Researcher: The binder covers a patch of strands, short helices and loops on a MoaD/ThiS family protein.

The target sequence is: MPVTVRIPTPLRKLTENRSEIEIDGETVESLIGNMEASYPGIKDRLCDESGKVRRFINIYINEEDIRFLDGTDTAVKAGDRVSIVPAIAGGIGDPDRRGGLTGVAGQSRPSGLDGPGGLRDRG

The starting design, a 92-residue minibinder, is: SLEEKLEVRDLLEIIVMVSRIYHRAKARGDERRARFYHNKLSKLIEELREIVKRLKNPYLSRIYGRALKAHEADKPINPAKIEAYLRKYENQ

Predicted starting complex, target first:
Amino acid sequence: MPVTVRIPTPLRKLTENRSEIEIDGETVESLIGNMEASYPGIKDRLCDESGKVRRFINIYINEEDIRFLDGTDTAVKAGDRVSIVPAIAGGIGDPDRRGGLTGVAGQSRPSGLDGPGGLRDRG
Amino acid sequence: SLEEKLEVRDLLEIIVMVSRIYHRAKARGDERRARFYHNKLSKLIEELREIVKRLKNPYLSRIYGRALKAHEADKPINPAKIEAYLRKYENQ
Repeated sequence: MPVTVRIPTPLRKLTENRSEIEIDGETVESLIGNMEASYPGIKDRLCDESGKVRRFINIYINEEDIRFLDGTDTAVKAGDRVSIVPAIAGGIGDPDRRGGLTGVAGQSRPSGLDGPGGLRDRG
Repeated sequence: SLEEKLEVRDLLEIIVMVSRIYHRAKARGDERRARFYHNKLSKLIEELREIVKRLKNPYLSRIYGRALKAHEADKPINPAKIEAYLRKYENQ
């Protein structure tokens, strides 16, 4: 059963101009992957090259910031409402804002086995 | 521009939401949650300040002044006052 994700205005051209979409997922990380499968290009806007959520992107689940919770490992369940909120000013001088997300370690092995990412079967 | 007005509206809706979360946490005595969301709210109000400096719109200046005053007084940000000025800004 899907999770409702509210899409901020700057990203709506990637989601067919929808302000809300319904996406399956068990964690924020899997939700982002499934969003990318349905709306190509959106993960690049939300995450850096290593797959970490960009510091100027805030993600809320039921009015809780995932940074208060477990980050991208935060569980999501049916009926949850997720809101994606970009920071407009982003904290001037924040090194993560320079598009180069330094120090982002590949947590998972870059084995090439994480990824049925481009290959989905939708039921 | 229309996109700019929508982004301002998005920011203000989040400010009101985070103000409510913070004050609810404070009222419950949840110190860790209250501290986290107070810091978040302060950063959002600073973002609003930067927008007001850039756009130089008198309705946005009034919104910022009210939000800042409420925040400095440790009081909830009043969404009705925010909405009233926001609509005037949007109708320009």

How do they meet?

Modeller: Binder helix 1 runs from target T9 across V85 and Y60 to E63, while helix 2 covers target E64, D65, F68 and I88. All structures and binding effects here are computed and would need experiments to confirm them. Each variant is compared with the template, the best binder so far.

Researcher: Suppose I say L6S would impair recognition of the target. True?

Modeller: Not true; predicted recognition stays about steady. In helix 1, L6 rests against target T9. The smaller serine only grazes target R122, the binder shifts, and contacts with target P10 and A87 go. These losses don't explain the even result, and the template stays.

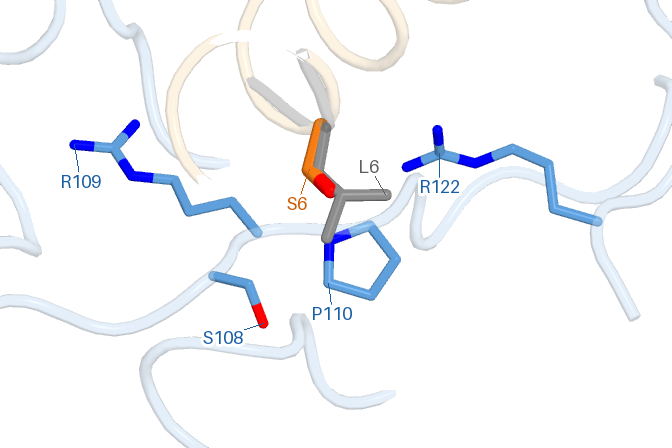
L6S near target P110 and R122, with the old binder overlaid on the new pose, the old side chain gray, the new one orange and target residues blue. Throughout, dashed lines are the polar contacts of just the one model drawn; the text goes by what most predictions agree on, which may be fewer bonds.

Researcher: Would a variant with I21M and K56R outcompete the template?

Modeller: Yes, it is predicted to. In helix 1, I21 touches target E63, and the longer, flexible methionine also reaches target Y60. The binder shifts, its R24 gaining a hydrogen bond to the target E63 backbone and its K40 losing a salt bridge to target D65. Loop position 56 makes no lasting contact either way, so methionine is the likelier cause, though it isn't isolated. Both mutations carry forward.

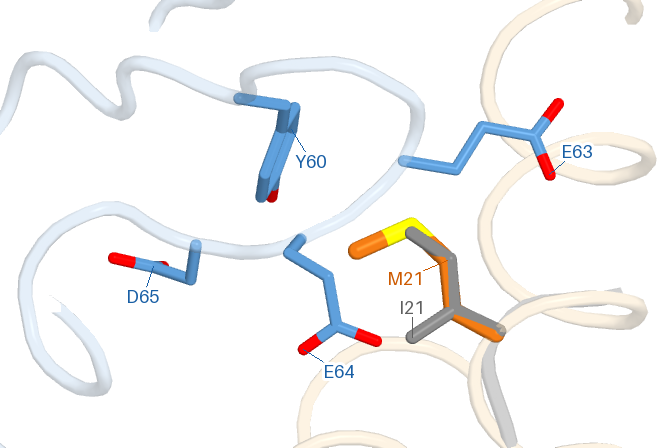
I21M beside target Y60 and E63, with the old binder overlaid on the new pose.

Researcher: Is Y37L with E47D enhancing, neutral or detrimental for affinity?

Modeller: Strongly detrimental in the prediction, with no reliable placement of the binder. In helix 2, Y37 lies against target D65 and F68 and hydrogen-bonds to the D65 backbone, while E47 bonds to the backbone of target A89. Leucine lacks the hydroxyl and aspartate has less reach, so either could be responsible.

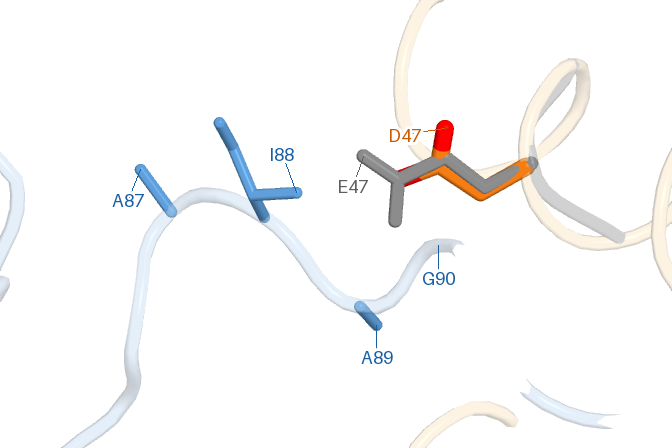
E47D near target I88 and A89, overlaid on the template's pose.

Researcher: E13S with Y37K would impair recognition. True?

Modeller: True, predicted recognition is badly impaired, and the pose becomes uncertain. Serine cannot keep the salt bridge from E13, in helix 1, to target R6. Lysine might seem suited to acidic target D65, but it lacks tyrosine's flat ring for packing against target F68. Either loss may matter.

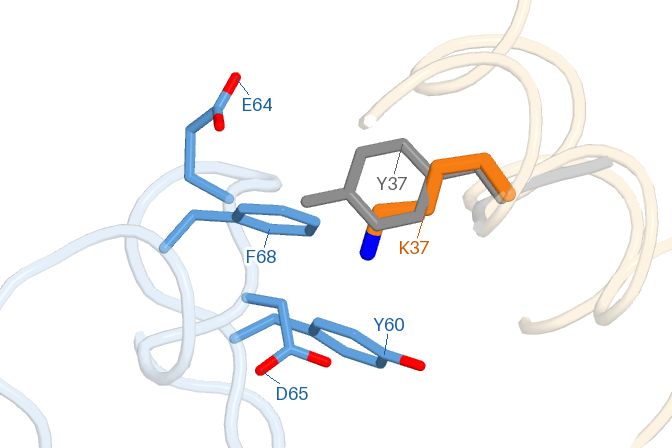
Y37K near target E64, D65 and F68, overlaid on the template's pose.

Researcher: Would E7D, R24L and F36L together outcompete the template?

Modeller: No, the variant is expected to lose heavily, and it finds no dependable pose. In the template, E7 touches target T9, R24 forms salt bridges with target E63 and E64, and F36 leans on target D65 and F68. Their contributions can't be separated here.

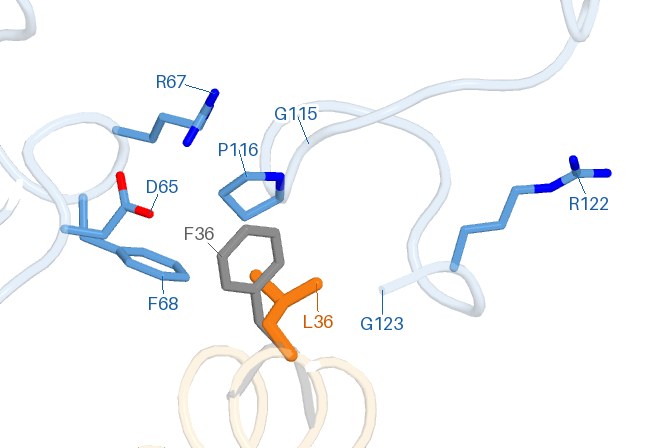
F36L near target D65, R67 and F68, overlaid on the template's pose.

Researcher: How would you classify R24L alone?

Modeller: As severely detrimental to modelled affinity, again without a clear pose. Leucine at this helix 1 position can neither pair with target E63 and E64 nor bond to the E63 backbone. The arginine appears to anchor the binder on that acidic loop, and its loss could account for the previous result by itself.

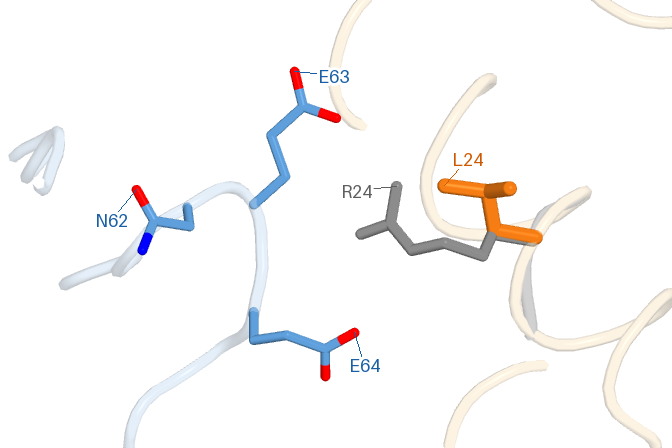
R24L facing target E63 and E64, overlaid on the template's pose.

Researcher: D10A with E13I would impair recognition. Is that so?

Modeller: Yes, predicted recognition falls sharply, and the binder has no settled position. In helix 1, D10 hydrogen-bonds to the side chain and backbone of target T9 and pairs with target R12, while E13 pairs with target R6. Nonpolar replacements presumably leave this basic patch without partners.

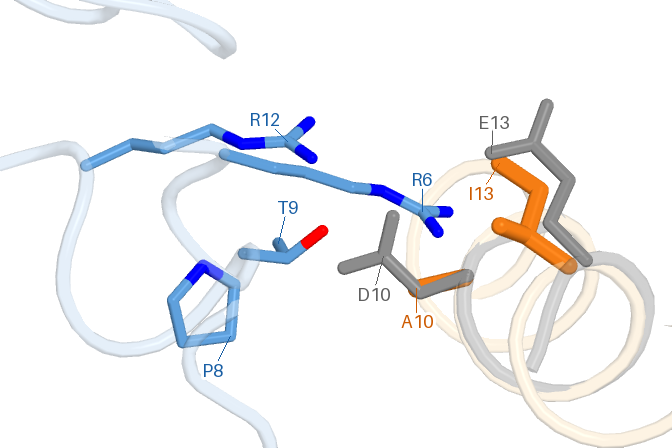
D10A and E13I near target R6, T9 and R12, overlaid on the template's pose.

Researcher: Would the E7A variant outcompete the template?

Modeller: Plausibly not; they look evenly matched in the prediction. E7, in helix 1, sits against target T9, which alanine only brushes. That contact seems to contribute little, and the template keeps E7.

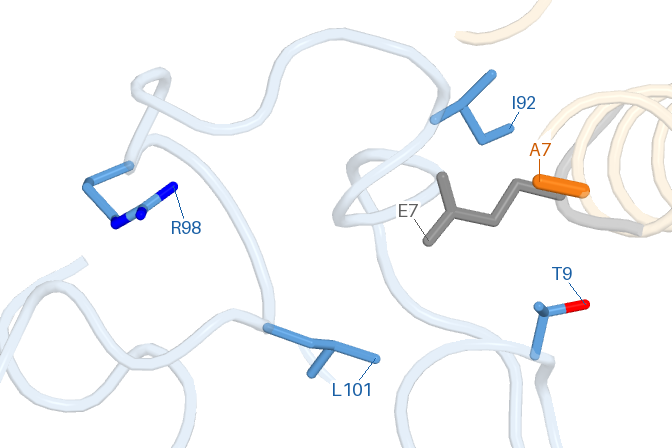
E7A with target T9, I92 and L101.

Researcher: How does L6S classify on the present template?

Modeller: Enhancing, as modelled. Here L6 hardly reaches target T9, whereas serine nestles against it and forms a hydrogen bond, as a small polar residue can with threonine. The binder shifts, bringing its R54 onto target G93 and D94. The same mutation is neutral on the starting design, so its value evidently depends on the rest of the binder. S6 is kept.

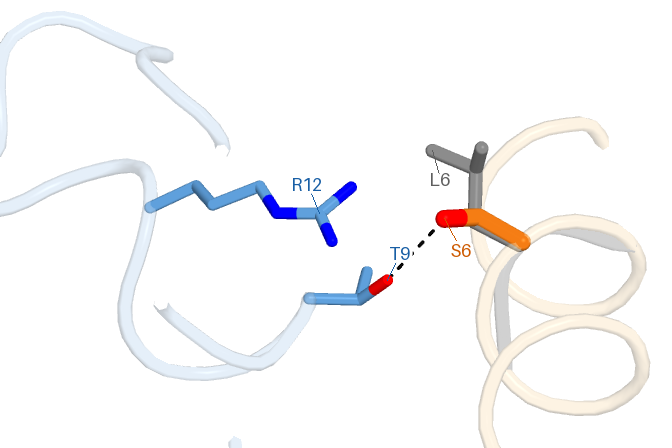
L6S beside target T9 and R12, with the old binder overlaid on the new pose.

Researcher: I51V would impair recognition. True?

Modeller: Not true; predicted recognition improves. I51, in helix 2, has no consistent partner, but valine meets target I92. In the shifted pose, binder L11 also reaches that isoleucine, and binder E7 forms a salt bridge with target R97. A slightly smaller side chain may let this target loop settle closer. V51 joins the template.

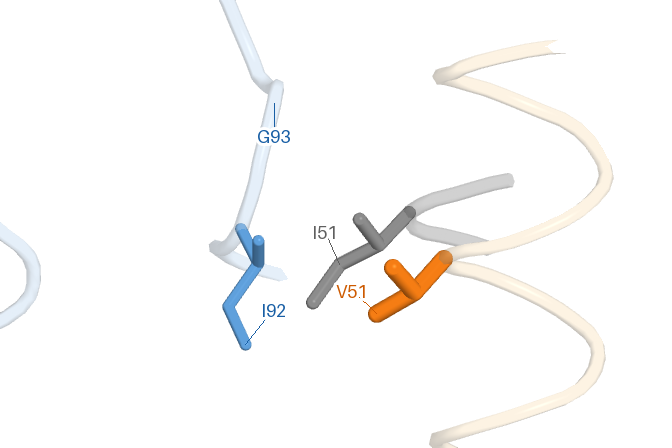
I51V beside target I92 and G93.

Researcher: Would R54M outcompete that template?

Modeller: No, it is predicted to lose by a wide margin. R54, in helix 2, lies along target G93 and D94, while methionine holds on to nothing. The binder's E7 and L11 also lose target R97 and I92, respectively. The long, charged arginine probably helps hold that loop in place.

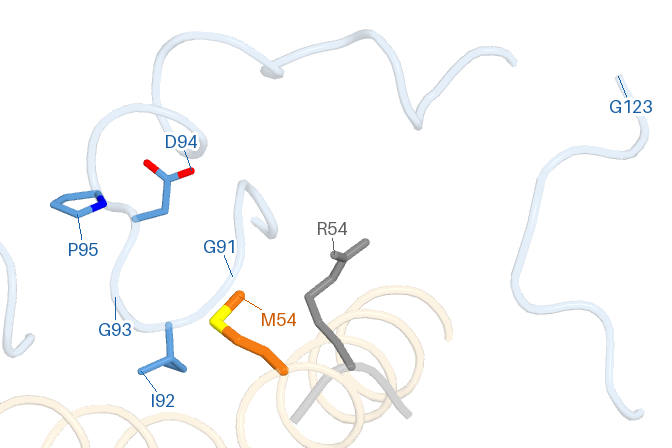
R54M near target I92, G93 and D94.

Researcher: Classify D10E with K40L: enhancing, neutral or detrimental?

Modeller: Very detrimental to computed affinity. Glutamate keeps the hydrogen bonds to target T9 but loses the salt bridge to target R12. In helix 2, leucine gives up K40's hydrogen bond to target N58 and scarcely meets target Y60. The pose moves, and binder S6, E7 and L11 lose contacts too. Length may matter as well as charge at position 10, though K40L could equally be responsible.

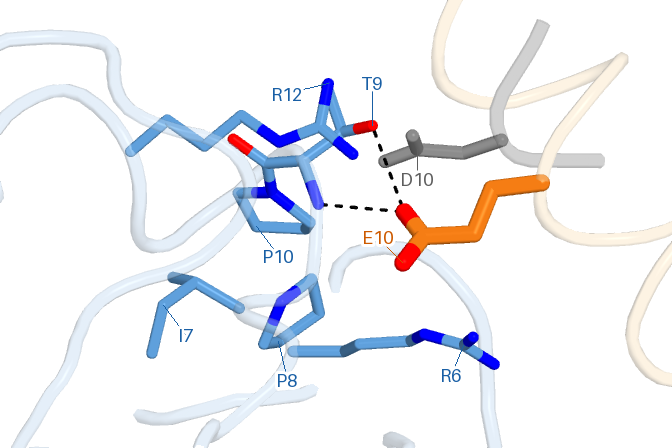
D10E among target P8, T9 and R12.

Researcher: I14T, R32E and E47Y together would impair recognition. True?

Modeller: Not true; recognition is expected to improve. T14 in helix 1 still touches target V85, and E32 in helix 2 still touches target F68. Y47 keeps target I88 but trades packing and a backbone hydrogen bond at target A89 for the same at target L101. As the pose shifts, binder V8, L11 and V51 gather around that leucine, while binder E7 and L11 release their earlier loop partners. This hydrophobic cluster is a plausible explanation, although no mutation is isolated. All three carry forward.

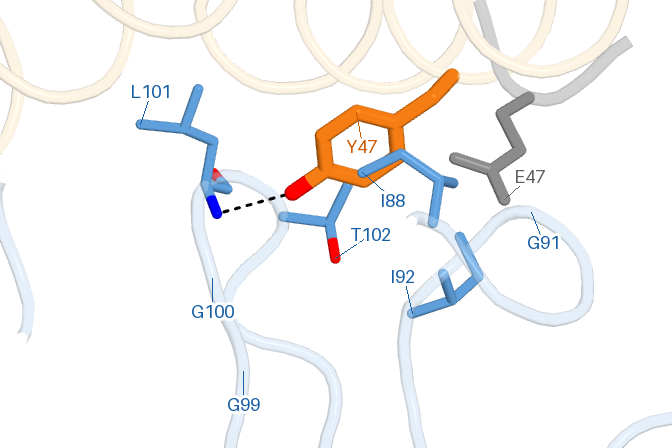
E47Y with target I88, L101 and T102.

Researcher: Would M17E, R24E and F36Y beat the template for the target?

Modeller: No, the variant falls far behind in the prediction and cannot be placed reliably. In helix 1, M17 covers target Y60 and E63, and R24 pairs with target E63 and E64. Glutamates at both positions would probably repel that acidic loop. Any effect of adding a hydroxyl to F36, beside target F68, is obscured.

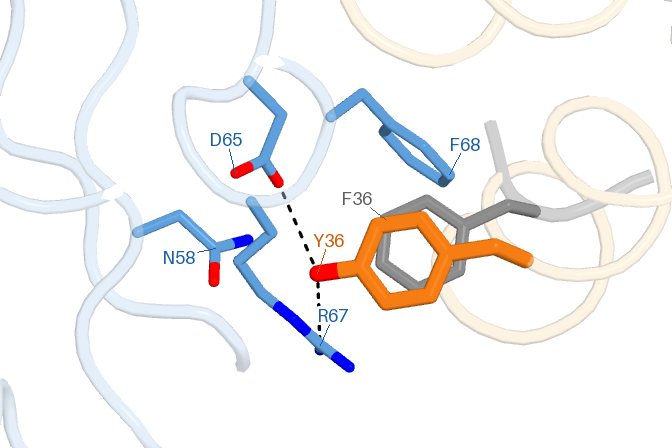
F36Y near target D65, R67 and F68.

Researcher: Where do you class D10K with M21L?

Modeller: As highly detrimental to predicted affinity, with no trustworthy pose. D10 now pairs with target R6 and R12, so lysine would put a positive charge among arginines. That is the likelier problem, though leucine could also disturb M21's fit against target Y60 and E63.

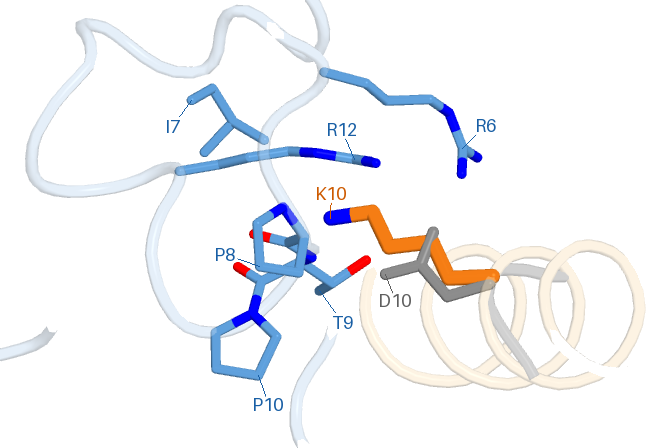
D10K near target R6, T9 and R12, overlaid on the template's pose.

Researcher: Y37W would impair recognition. True?

Modeller: True, modelled recognition suffers greatly, and the pose is unresolved. Y37 hydrogen-bonds to target E64 and the D65 backbone while fitting against target D65 and F68. Tryptophan is bulkier and has no hydroxyl, which suggests that an aromatic ring alone is not enough.

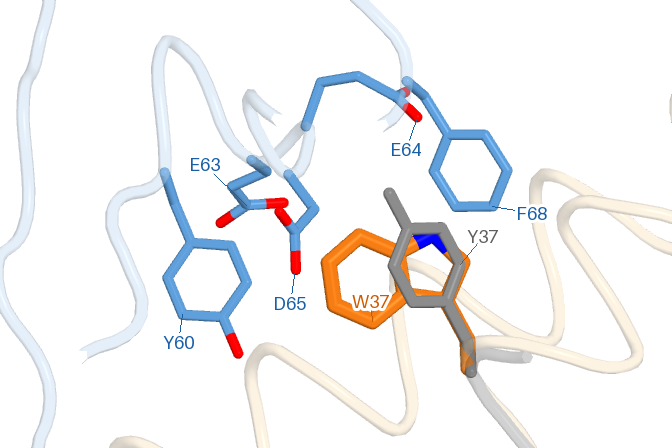
Y37W near target E64, D65 and F68, overlaid on the template's pose.

Researcher: Would F36Y with Y85L outcompete the template?

Modeller: Yes, the prediction says it would. F36 touches only target F68. Tyrosine keeps that contact, hydrogen-bonds to target D65 and reaches target G115 and P116, although binder L11 loses target L101. Binder position 85, in helix 4, has no stable contact before or after, so the new hydroxyl is the likelier contributor. This also suggests that the glutamates cause the loss in the earlier F36Y variant. Both F36Y and Y85L are kept.

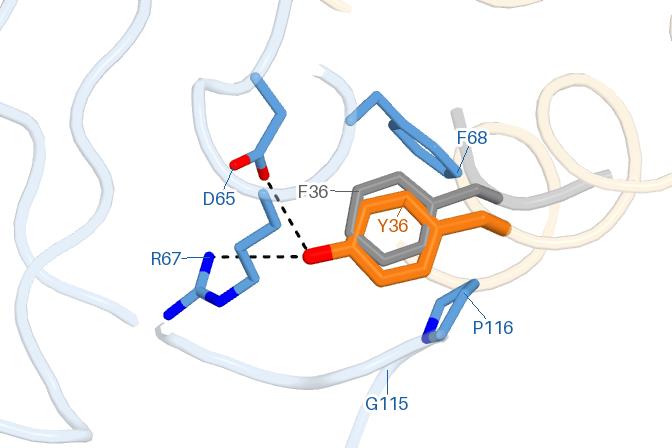
F36Y among target D65, F68, G115 and P116.

Researcher: Is R24E with K43E enhancing, neutral or detrimental?

Modeller: Deeply detrimental, as computed, and no convincing pose remains. E24 would face the like charges of target E63 and E64, consistent with the losses whenever R24 is replaced. K43, in helix 2, rests on target L113, and its share of the effect is unknown.

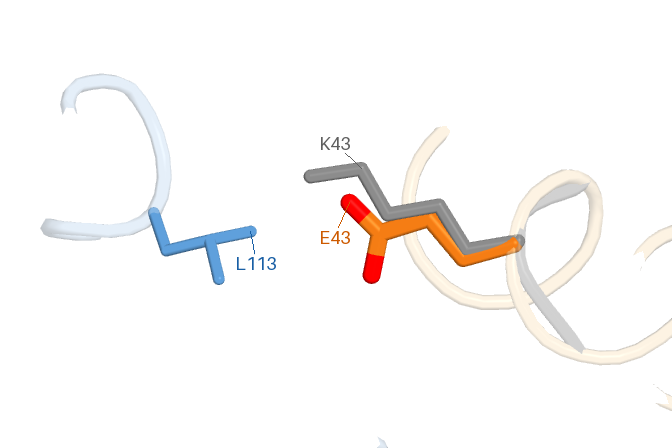
K43E beside target L113, overlaid on the template's pose.

Researcher: M21L, Y47A and E50D would impair recognition. True?

Modeller: True, predicted recognition is much worse. L21 retains the contacts with target Y60 and E63, and position 50 in helix 2 only skims the target either way. Alanine, however, gives up Y47's packing against target I88, L101 and T102 and its bond to the L101 backbone. The binder shifts toward target G90 and I92, apparently without making up for it. The missing tyrosine is the likeliest cause, though it isn't isolated.

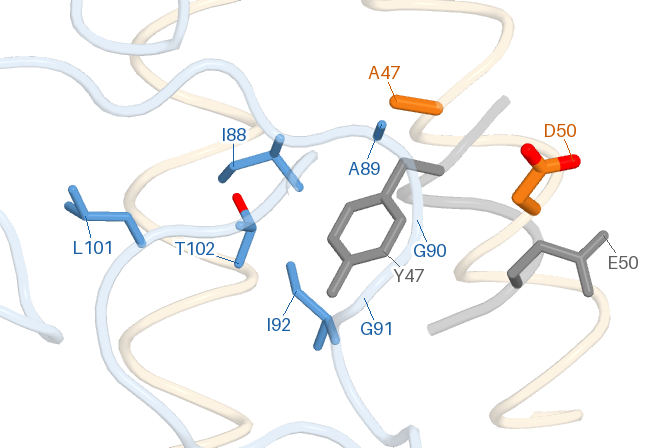
Y47A and E50D near target I88, G90, L101 and T102.

Researcher: Which design comes out best overall?

Modeller: The template carrying L6S, I14T, I21M, R32E, F36Y, E47Y, I51V, K56R and Y85L. It is predicted to bind far better than the start, with a confidently modelled interface.

Its sequence is: SLEEKSEVRDLLETIVMVSRMYHRAKARGDEERARYYHNKLSKLIEYLREVVKRLRNPYLSRIYGRALKAHEADKPINPAKIEALLRKYENQ

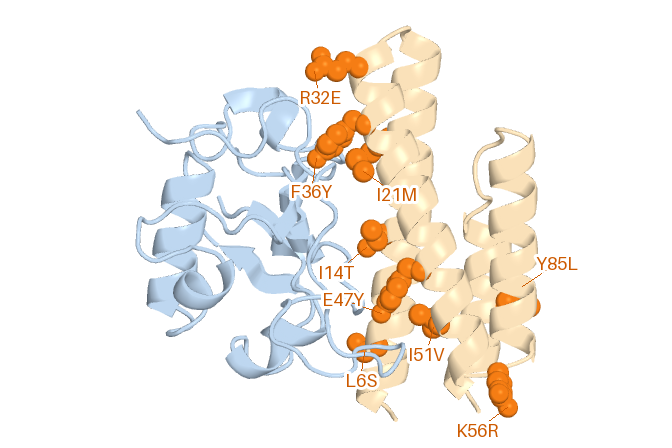
The whole final complex, with the target pale blue, the binder pale orange and side chains that differ from the start as orange spheres.

Researcher: What does this target want from a binder?

Modeller: Along helix 1, the predictions favor matching the target's charges. Binder D10 and E13 face target R12 and R6, with a small hydrogen-bonding S6 nearby at target T9. Further along, binder R20 and R24 meet the acidic loop around target E63, and replacing R24 alone is enough to lose the pose. Between these charged ends, binder M17 and M21 cover target Y60.

On helix 2, they favor tyrosines that both pack and hydrogen-bond: Y36 and Y37 at target D65 and F68, and Y47 at target I88 and L101. A compact hydrophobic V51 and a long, polar R54 complete the hold on the target loop around L101.

The clearest things to avoid, each seen on its own, are leucine at binder position 24, tryptophan at 37 and methionine at 54. Combined mutations also argue, less directly, against changing D10, putting acids at 17 or 24, removing the ring at 37 or shortening the side chain at 47.